# Swapping side chains on a minibinder for Salmonella DsbA/DsbL

The target is the thiol:disulfide interchange protein DsbA/DsbL from Salmonella enterica.

Target sequence: MLLFCCARPAVAQEWESITPPVADAPAVVEFFSFYCPPCYAFSQTMGVDQAIRHVLPQGDRMVKYHVSLLGPLGHELTRAWALAMVMKETDVVEKAFFTAGMVEKRLHSPDDVRRVFMSATGISRAEYDRSIKSPAVNDMVALQERLFKEYGVRGTPSVYVRGRYHIN

Starting binder: KKKKKKKKEKKLEKLMKFIAKLIKAIFKFRKELDGDGDGDPEEMVKKVQEAIQLALELYEELEEEEQ

Modelled complex:
């Protein structure tokens, strides 16, 4: 009773529990969009992602998932992000898409997404076209979209700890 | 066993408070980051980065005190 009463108000101020918790979650999960200006700040200009990664114990992971529902290329960018994750090229791809979309304002079509991705990673068009439709990429797209629902994401950027706590 | 669980809960709470401070730092200066205010955007970026660095330093001091 006493632990129950004292703990709840403090947790509600700075974070809240999600119900049910997400099984097998990375230590920290962030949902973001390349259309989201604060997400650009988190990632590229303010070092929030780096600061979180710095304090995590060895073996704990921070993973970022893209939200498909923002902007006209939301689904295309989720698929390209999935490919970046499969290739382990997320740092270079993230910088390239934020620069192209937020700074240069040059993301207008799926062809633009492909060209920016290819320029950032150095892969050929044939490699991109084959890989973007691969089973591994399809699975990662599905995972991101399922987790968006499972975490109950209502905006970006959103940060979750241990699959349980949404940080306000 | 109970002592270990309580120590584990304290570590988790510190991590969550740290992340909350980082998020708050970004949004505290949101008006200036979006370019709506009178302030120098580069100066406001510097202020946010300083706030994040201070939060990191405090986090590391609290880790040392628990040792």
């Amino acid at each position: 009773m006493l632990l129950f009463c004292c703990a709840r108000p403090a947790v509600a101020q700075e974070w809240e529990s999600i119900t049910p918790p997400v099984a097998d979650a990375p230590a920290v999960v962030e949902f973001f969009s390349f259309y989201c200006p604060p997400c650009y700040a988190f990632s590229q200009t303010m070092g929030v992602d780096q600061a979180i990664r710095h304090v995590l114990p060895q073996g704990d992971r921070m993973v970022k998932y893209h939200v498909s529902l923002l902007g006209p290329l939301g689904h295309e960018l989720t698929r390209a992000w999935a490919l970046a994750m499969v290739m382990k090229e997320t740092d270079v791809v993230e910088k390239a898409f934020f620069t192209a979309g937020m700074v240069e304002k040059r993301l207008h079509s799926p062809d633009d997404v492909r060209r920016v991705f290819m320029s950032a990673t150095g892969i050929s068009r044939a490699e991109y076209d084959r890989s973007i439709k691969s089973p591994a990429v399809n699975d990662m797209v599905a995972l991101q979209e399922r987790l968006f629902k499972e975490y109950g994401v209502r905006g970006t950027p959103s940060v979750y700890v241990r699959g349980r706590y949404h940080i306000n | 066993k109970k002592k270990k669980k309580k120590k584990k809960e304290k570590k988790l709470e510190k991590l969550m408070k740290f992340i909350a401070k980082l998020i708050k730092a970004i949004f505290k200066f949101r008006k200036e980051l979006d370019g709506d205010g009178d302030g120098d955007p580069e100066e406001m970026v510097k202020k946010v980065q300083e706030a994040i660095q201070l939060a990191l330093e405090l986090y590391e001091e609290l880790e040392e005190e628990e040792q």

Every structure and binding outcome here comes from a prediction, with nothing measured in the lab.

## The middle of the first helix

Problem: What happens when the binder has leucine in place of Ile19, valine in place of Leu22 and isoleucine in place of Tyr59?

Solution: The calculation strongly disfavors this mutant and cannot place it reliably. In the parent, Ile19 sits against the target's Ile52, Val159 and Ile167, Leu22 against its Val48, and Tyr59 against its Val55. The replacements are all hydrophobic, so shape may matter as much as greasiness.

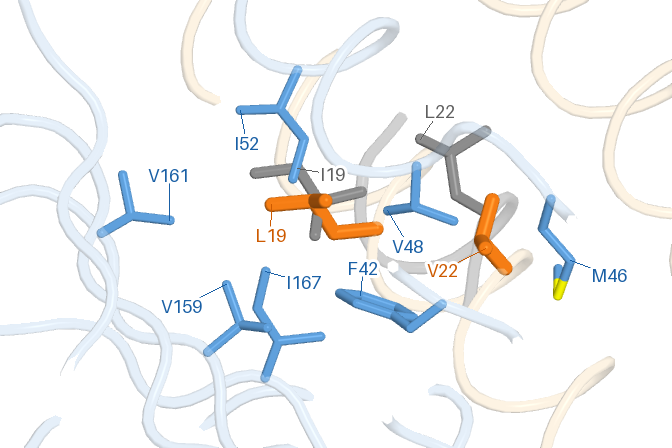
Leucine in place of Ile19 and valine in place of Leu22 near the target's Val48, Ile52 and Val159, with old side chains gray, new ones orange and target residues blue. Throughout, dashed lines are the polar contacts of just the one model drawn; the description keeps to bonds found in a majority of the models.

Problem: What about asparagine in place of Ile26, alanine in place of Val48, leucine in place of Ile52 and glutamate in place of Leu62?

Solution: Strongly favored, this mutant becomes the parent. Asn26 keeps isoleucine's contacts with the target's Phe42 and Met46 and adds hydrogen bonds to the backbone of Pro38 and Phe42, which plausibly anchor the helix. Ala48 still meets the target's Met46, while Leu52 extends beyond it to Val48 and Ala51. Glu62 makes no lasting contact. No swap can take sole credit.

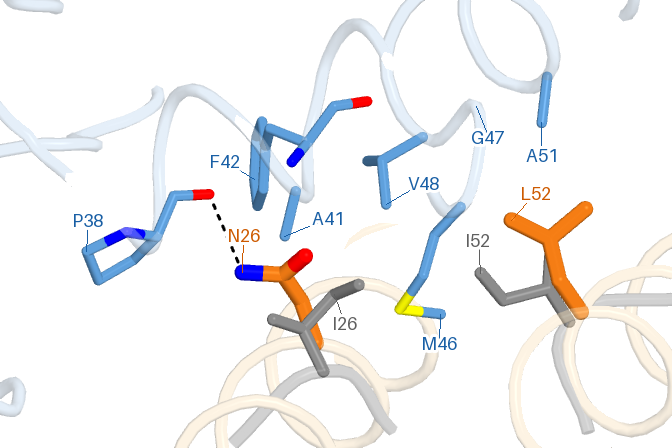
Asparagine in place of Ile26 and leucine in place of Ile52, with the target's Pro38, Phe42, Met46 and Ala51.

Problem: How does the binder fare with aspartate in place of Lys24, valine in place of Asn26 and threonine in place of Gln49?

Solution: The calculation disfavors it. Val26 still touches the target's Phe42 and Met46, but its side chain cannot hydrogen bond. The shorter Thr49 loses glutamine's bond to the backbone of the target's Thr45, and Asp24 drops a faint contact with its Glu14. The missing hydrogen bonds are the likeliest cost.

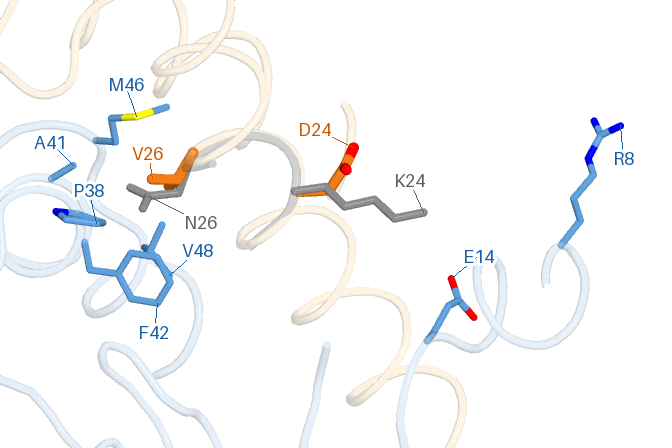
Valine in place of Asn26 and aspartate in place of Lys24, with the target's Glu14, Pro38 and Phe42.

## The margins and the Trp15 side of the target

Problem: Do leucine in place of Ala25, asparagine in place of Asp40 and leucine in place of Met44 matter?

Solution: Yes, the mutant is favored and takes over as parent. The contacts do not explain why: position 25 only grazes the target's Met46 before and after, and the other two have no steady partner on the target.

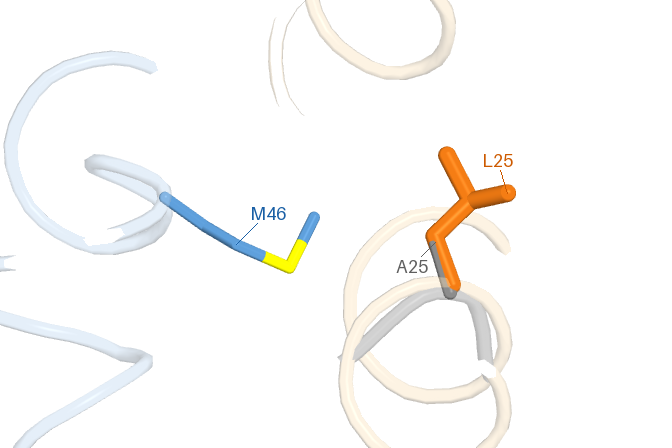
Leucine in place of Ala25 beside the target's Met46.

Problem: What follows from aspartate in place of Glu13, methionine in place of Lys24 and valine in place of Leu25?

Solution: This combination is disfavored. Asp13 still lies against the target's Trp15, and Val25 still brushes its Met46. Uncharged Met24, however, gives up the salt bridge that lysine makes with the target's Glu14 in this parent, which may contribute.

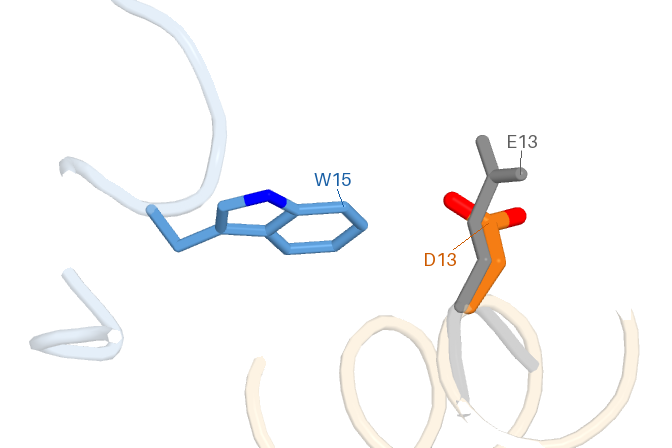
Aspartate in place of Glu13 beside the target's Trp15.

Problem: And aspartate in place of Glu13, this time with lysine in place of Phe18 and tyrosine in place of Leu56?

Solution: The mutant is heavily disfavored, with no dependable pose. In the parent, Glu13 meets the target's Trp15, Leu56 its His54, and Phe18 its Ala51 and Val55. Putting a charge on that last, nonpolar patch is a plausible culprit.

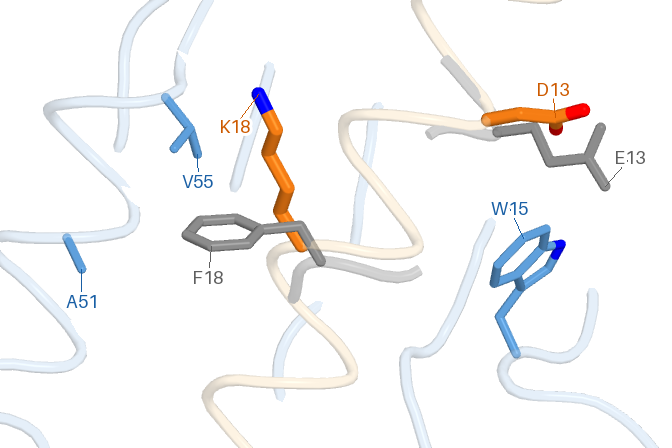
Lysine in place of Phe18 and aspartate in place of Glu13, with the target's Trp15, Ala51 and Val55.

## Around the target's Pro38 and Thr45

Problem: What comes of glutamate in place of Asp34, glycine in place of Asp38 and arginine in place of Gln49?

Solution: The calculation has no real preference, so the parent stays. Positions 34 and 38 have no steady hold on the target either way. Arg49, long and polar like glutamine, preserves the hydrogen bond to the backbone of the target's Thr45.

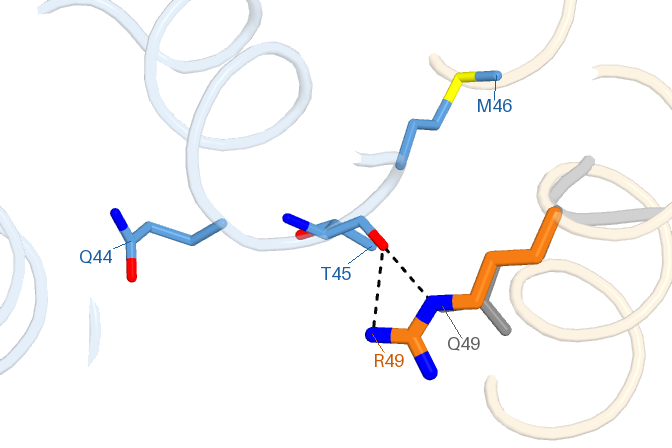
Arginine in place of Gln49 near the target's Gln44, Thr45 and Met46.

Problem: What is the effect of leucine in place of Met16, proline in place of Asn26, methionine in place of Arg30 and glutamate in place of Gly35?

Solution: They are strongly disfavored together. Pro26 stays against the target but loses the backbone hydrogen bonds, and proline tends to distort a helix. Leu16 loses the target's Ile167, and Met30 only skims its Pro37 and Pro38, where arginine rested. Position 35 stays out of the interface.

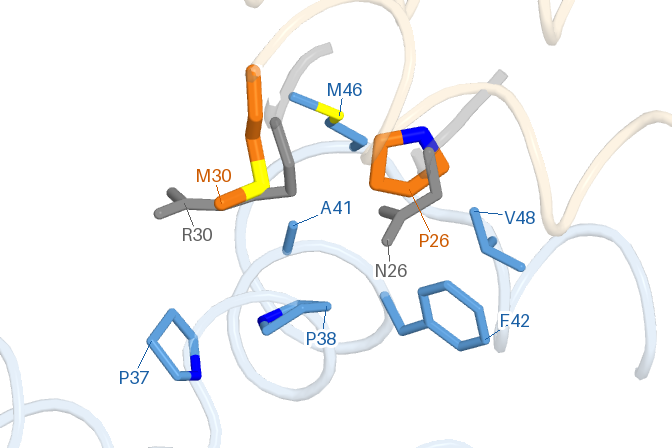
Proline in place of Asn26 and methionine in place of Arg30, with the target's Pro37, Pro38 and Phe42.

## The target's strands and its Val55 patch

Problem: How does the calculation rate phenylalanine in place of Lys17, methionine in place of Ala48 and asparagine in place of Glu60?

Solution: It disfavors them by a wide margin. Phe17 keeps the target's Trp15 and adds its Glu14, and Met48 still touches its Met46. The shorter Asn60 loses glutamate's hydrogen bond to the target's His54, while the binder's Phe29 and Val45 slip off Thr45. Either loss could matter.

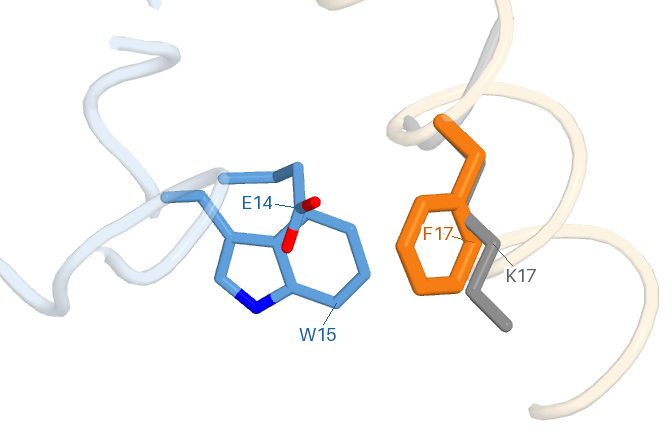
Phenylalanine in place of Lys17 beside the target's Glu14 and Trp15.

Problem: What about leucine in place of Met16 and methionine in place of Arg30, now with isoleucine in place of Leu52?

Solution: The mutant is neither favored nor disfavored, and the parent is kept. Leu16 holds all of methionine's partners, the target's Trp15, Val161, Tyr165 and Ile167. Met30 gives up the target's Ala41 and Ile52 its Val48, apparently at little cost. This points to Pro26 as the likelier trouble in the earlier mutant sharing the first two swaps.

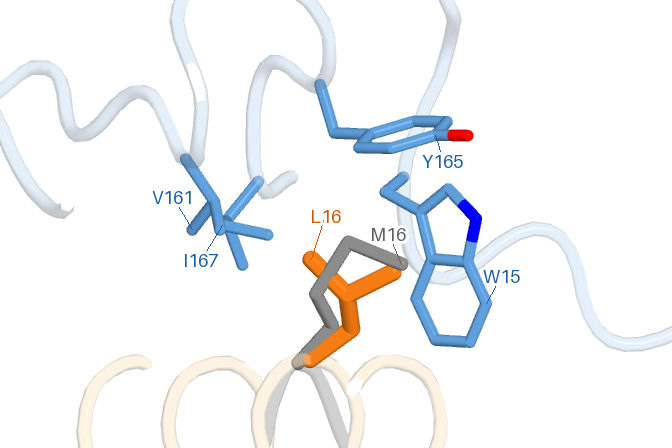
Leucine in place of Met16 among the target's Trp15, Val161, Tyr165 and Ile167.

Problem: Where do glutamine in place of Glu13, leucine in place of Ile19, leucine in place of Phe29 and proline in place of Glu60 lead?

Solution: To a strongly disfavored mutant with no trustworthy pose. In the parent, Phe29 covers the target's Ala41, Thr45 and Met46, and Glu60 bonds to its His54, which proline's side chain cannot do. Both mutants carrying Leu19 fail to settle, hinting that isoleucine's branching suits the target's Ile52, Val159 and Ile167.

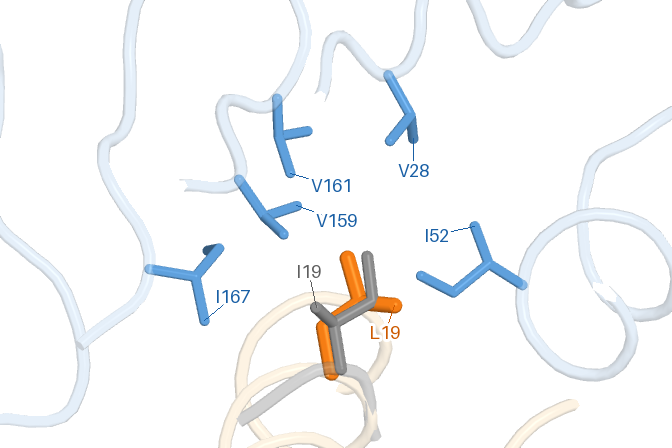
Leucine in place of Ile19 facing the target's Ile52, Val159 and Ile167.

Problem: What happens with phenylalanine in place of Leu15, methionine in place of Arg30 and asparagine in place of Asp36?

Solution: The calculation favors this mutant, which is now the parent. Leu15 touches only the target's Leu56, whereas the larger ring also reaches its Val28, Val55 and Val161. Met30 keeps the target's Pro37 and Pro38, and Asn36 has no steady contact. Fuller hydrophobic packing by Phe15 is the likeliest reason, though it is never tested alone.

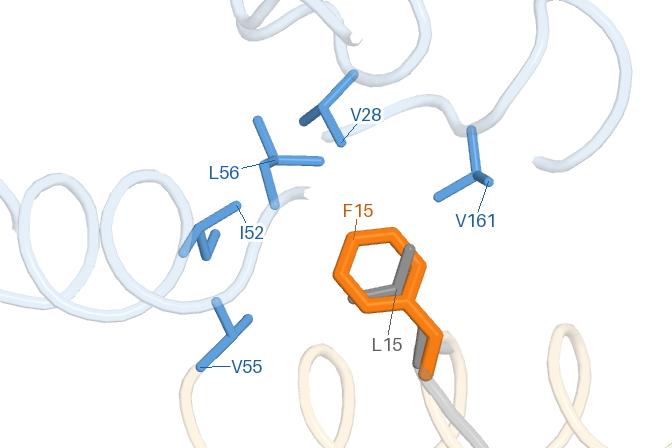
Phenylalanine in place of Leu15 among the target's Val28, Val55, Leu56 and Val161.

Problem: How do asparagine in place of Leu12, phenylalanine in place of Met16 and asparagine in place of Phe29 fare?

Solution: They are sharply disfavored, leaving the pose uncertain. The asparagines remove nonpolar side chains from the target's Arg162 and from its Ala41, Thr45 and Met46. A rigid ring may also fit poorly where flexible Met16 lies against the target's Trp15 and Tyr165.

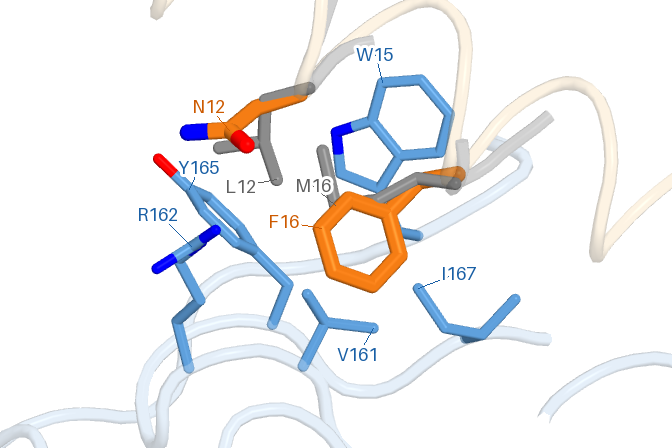
Phenylalanine in place of Met16 and asparagine in place of Leu12, overlaid on the parent's pose near the target's Trp15, Arg162 and Tyr165.

Problem: What do alanine in place of Glu13, arginine in place of Lys17 and phenylalanine in place of Tyr59 change?

Solution: The calculation rates the mutant level with the parent, which stays. Ala13 and Arg17 both remain on the target's Trp15, with arginine also touching its Glu14. Phe59 keeps the target's Val55, suggesting that tyrosine's hydroxyl is dispensable.

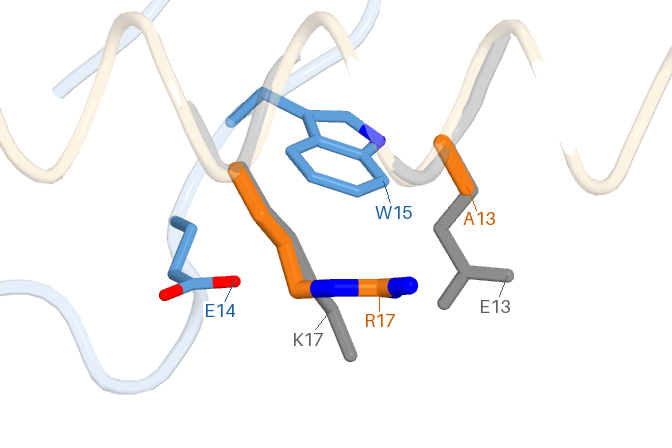
Arginine in place of Lys17 and alanine in place of Glu13 beside the target's Glu14 and Trp15.

Problem: What about phenylalanine in place of Met16, aspartate in place of Phe18 and leucine in place of Glu60?

Solution: Strongly disfavored, this mutant finds no convincing position. Aspartate puts a charge where Phe18 covers the target's Val55, and leucine cannot hydrogen bond to its His54. Phe16 may again crowd methionine's site, so the blame cannot be assigned.

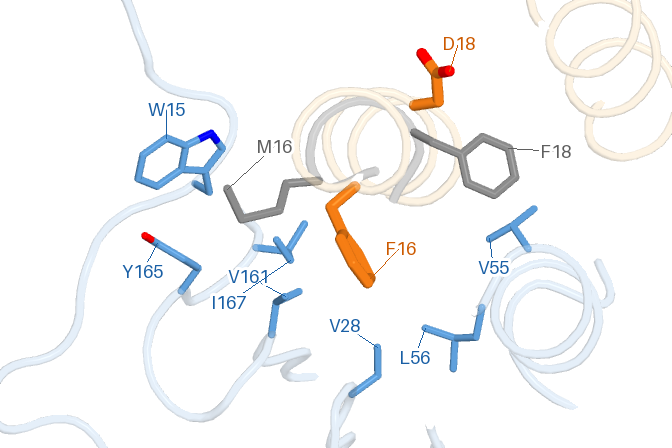
Phenylalanine in place of Met16 and aspartate in place of Phe18, with the target's Trp15, Val55 and Tyr165.

Problem: What if alanine in place of Glu13 and phenylalanine in place of Tyr59 come with arginine in place of Lys24?

Solution: The calculation is indifferent, and the parent stands. Ala13 and Phe59 again keep the target's Trp15 and Val55. Neither Lys24 in this parent nor Arg24 holds the target steadily, so the earlier salt bridge looks optional.

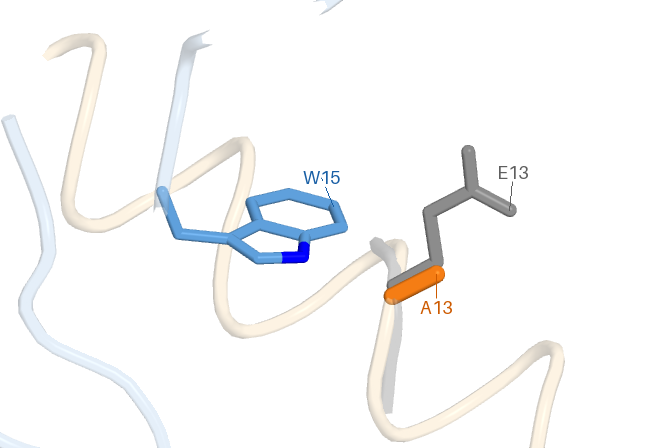
Alanine in place of Glu13 beside the target's Trp15.

Problem: What results from tyrosine in place of Glu13, valine in place of Ile23, lysine in place of Val45 and alanine in place of Tyr59?

Solution: The mutant is disfavored. Tyr13 and Lys45 keep the target's Trp15 and Thr45, respectively. The smaller Val23 retains the target's Phe42 and Ile167 but loses Val159, and Ala59 hardly reaches its Val55. Thinner hydrophobic packing probably accounts for the drop.

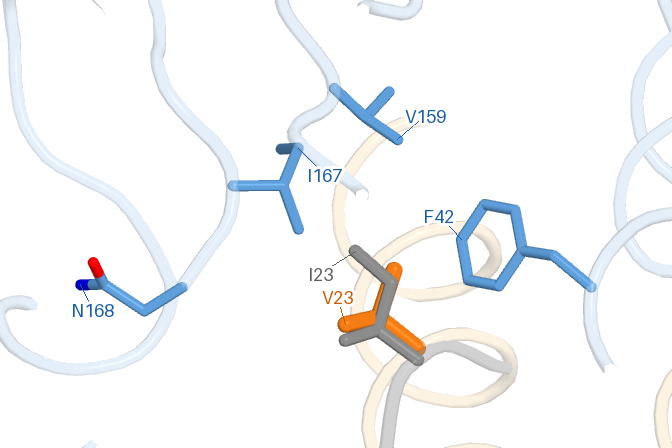
Valine in place of Ile23 near the target's Phe42, Val159 and Ile167.

## The whole interface

The best design is the parent that introduces Phe15. The calculation strongly favors it over the start and models its interface confidently.

Final binder: KKKKKKKKEKKLEKFMKFIAKLIKLNFKFMKELDGNGDGNPEELVKKAQEALQLALELYEEEEEEEQ

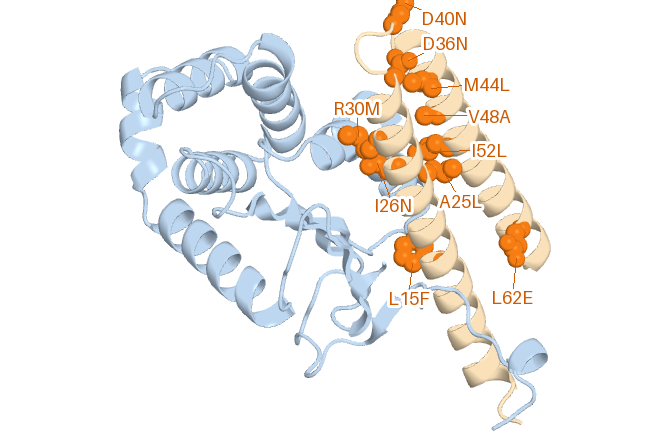
The final complex, with the target pale blue, the binder pale orange and side chains that differ from the start as orange spheres.

Since swaps always come in groups, lessons about single positions are inferences. The predictions favor a well-filled hydrophobic face on the binder's first helix: phenylalanine at 15, 18 and 29, isoleucine at 19 and 23, leucine at 22, and methionine or leucine at 16. These cover the target's strands and its helical surface from Ala41 to Val55. On the second helix, an aromatic ring at 59 suits the target's Val55.

They also favor polar anchors: Asn26 for the backbone of the target's Pro38 and Phe42, glutamine or arginine at 49 for the backbone of its Thr45, and Glu60 for its His54. Binder positions 13, 17, 24 and 30 allow some variation.

Designs predicted to bind well avoid a charge at 18, a ring at 16, leucine at 19, shrunken hydrophobic side chains at 23 and 59, and swaps that remove the hydrogen bonds at 26, 49 or 60.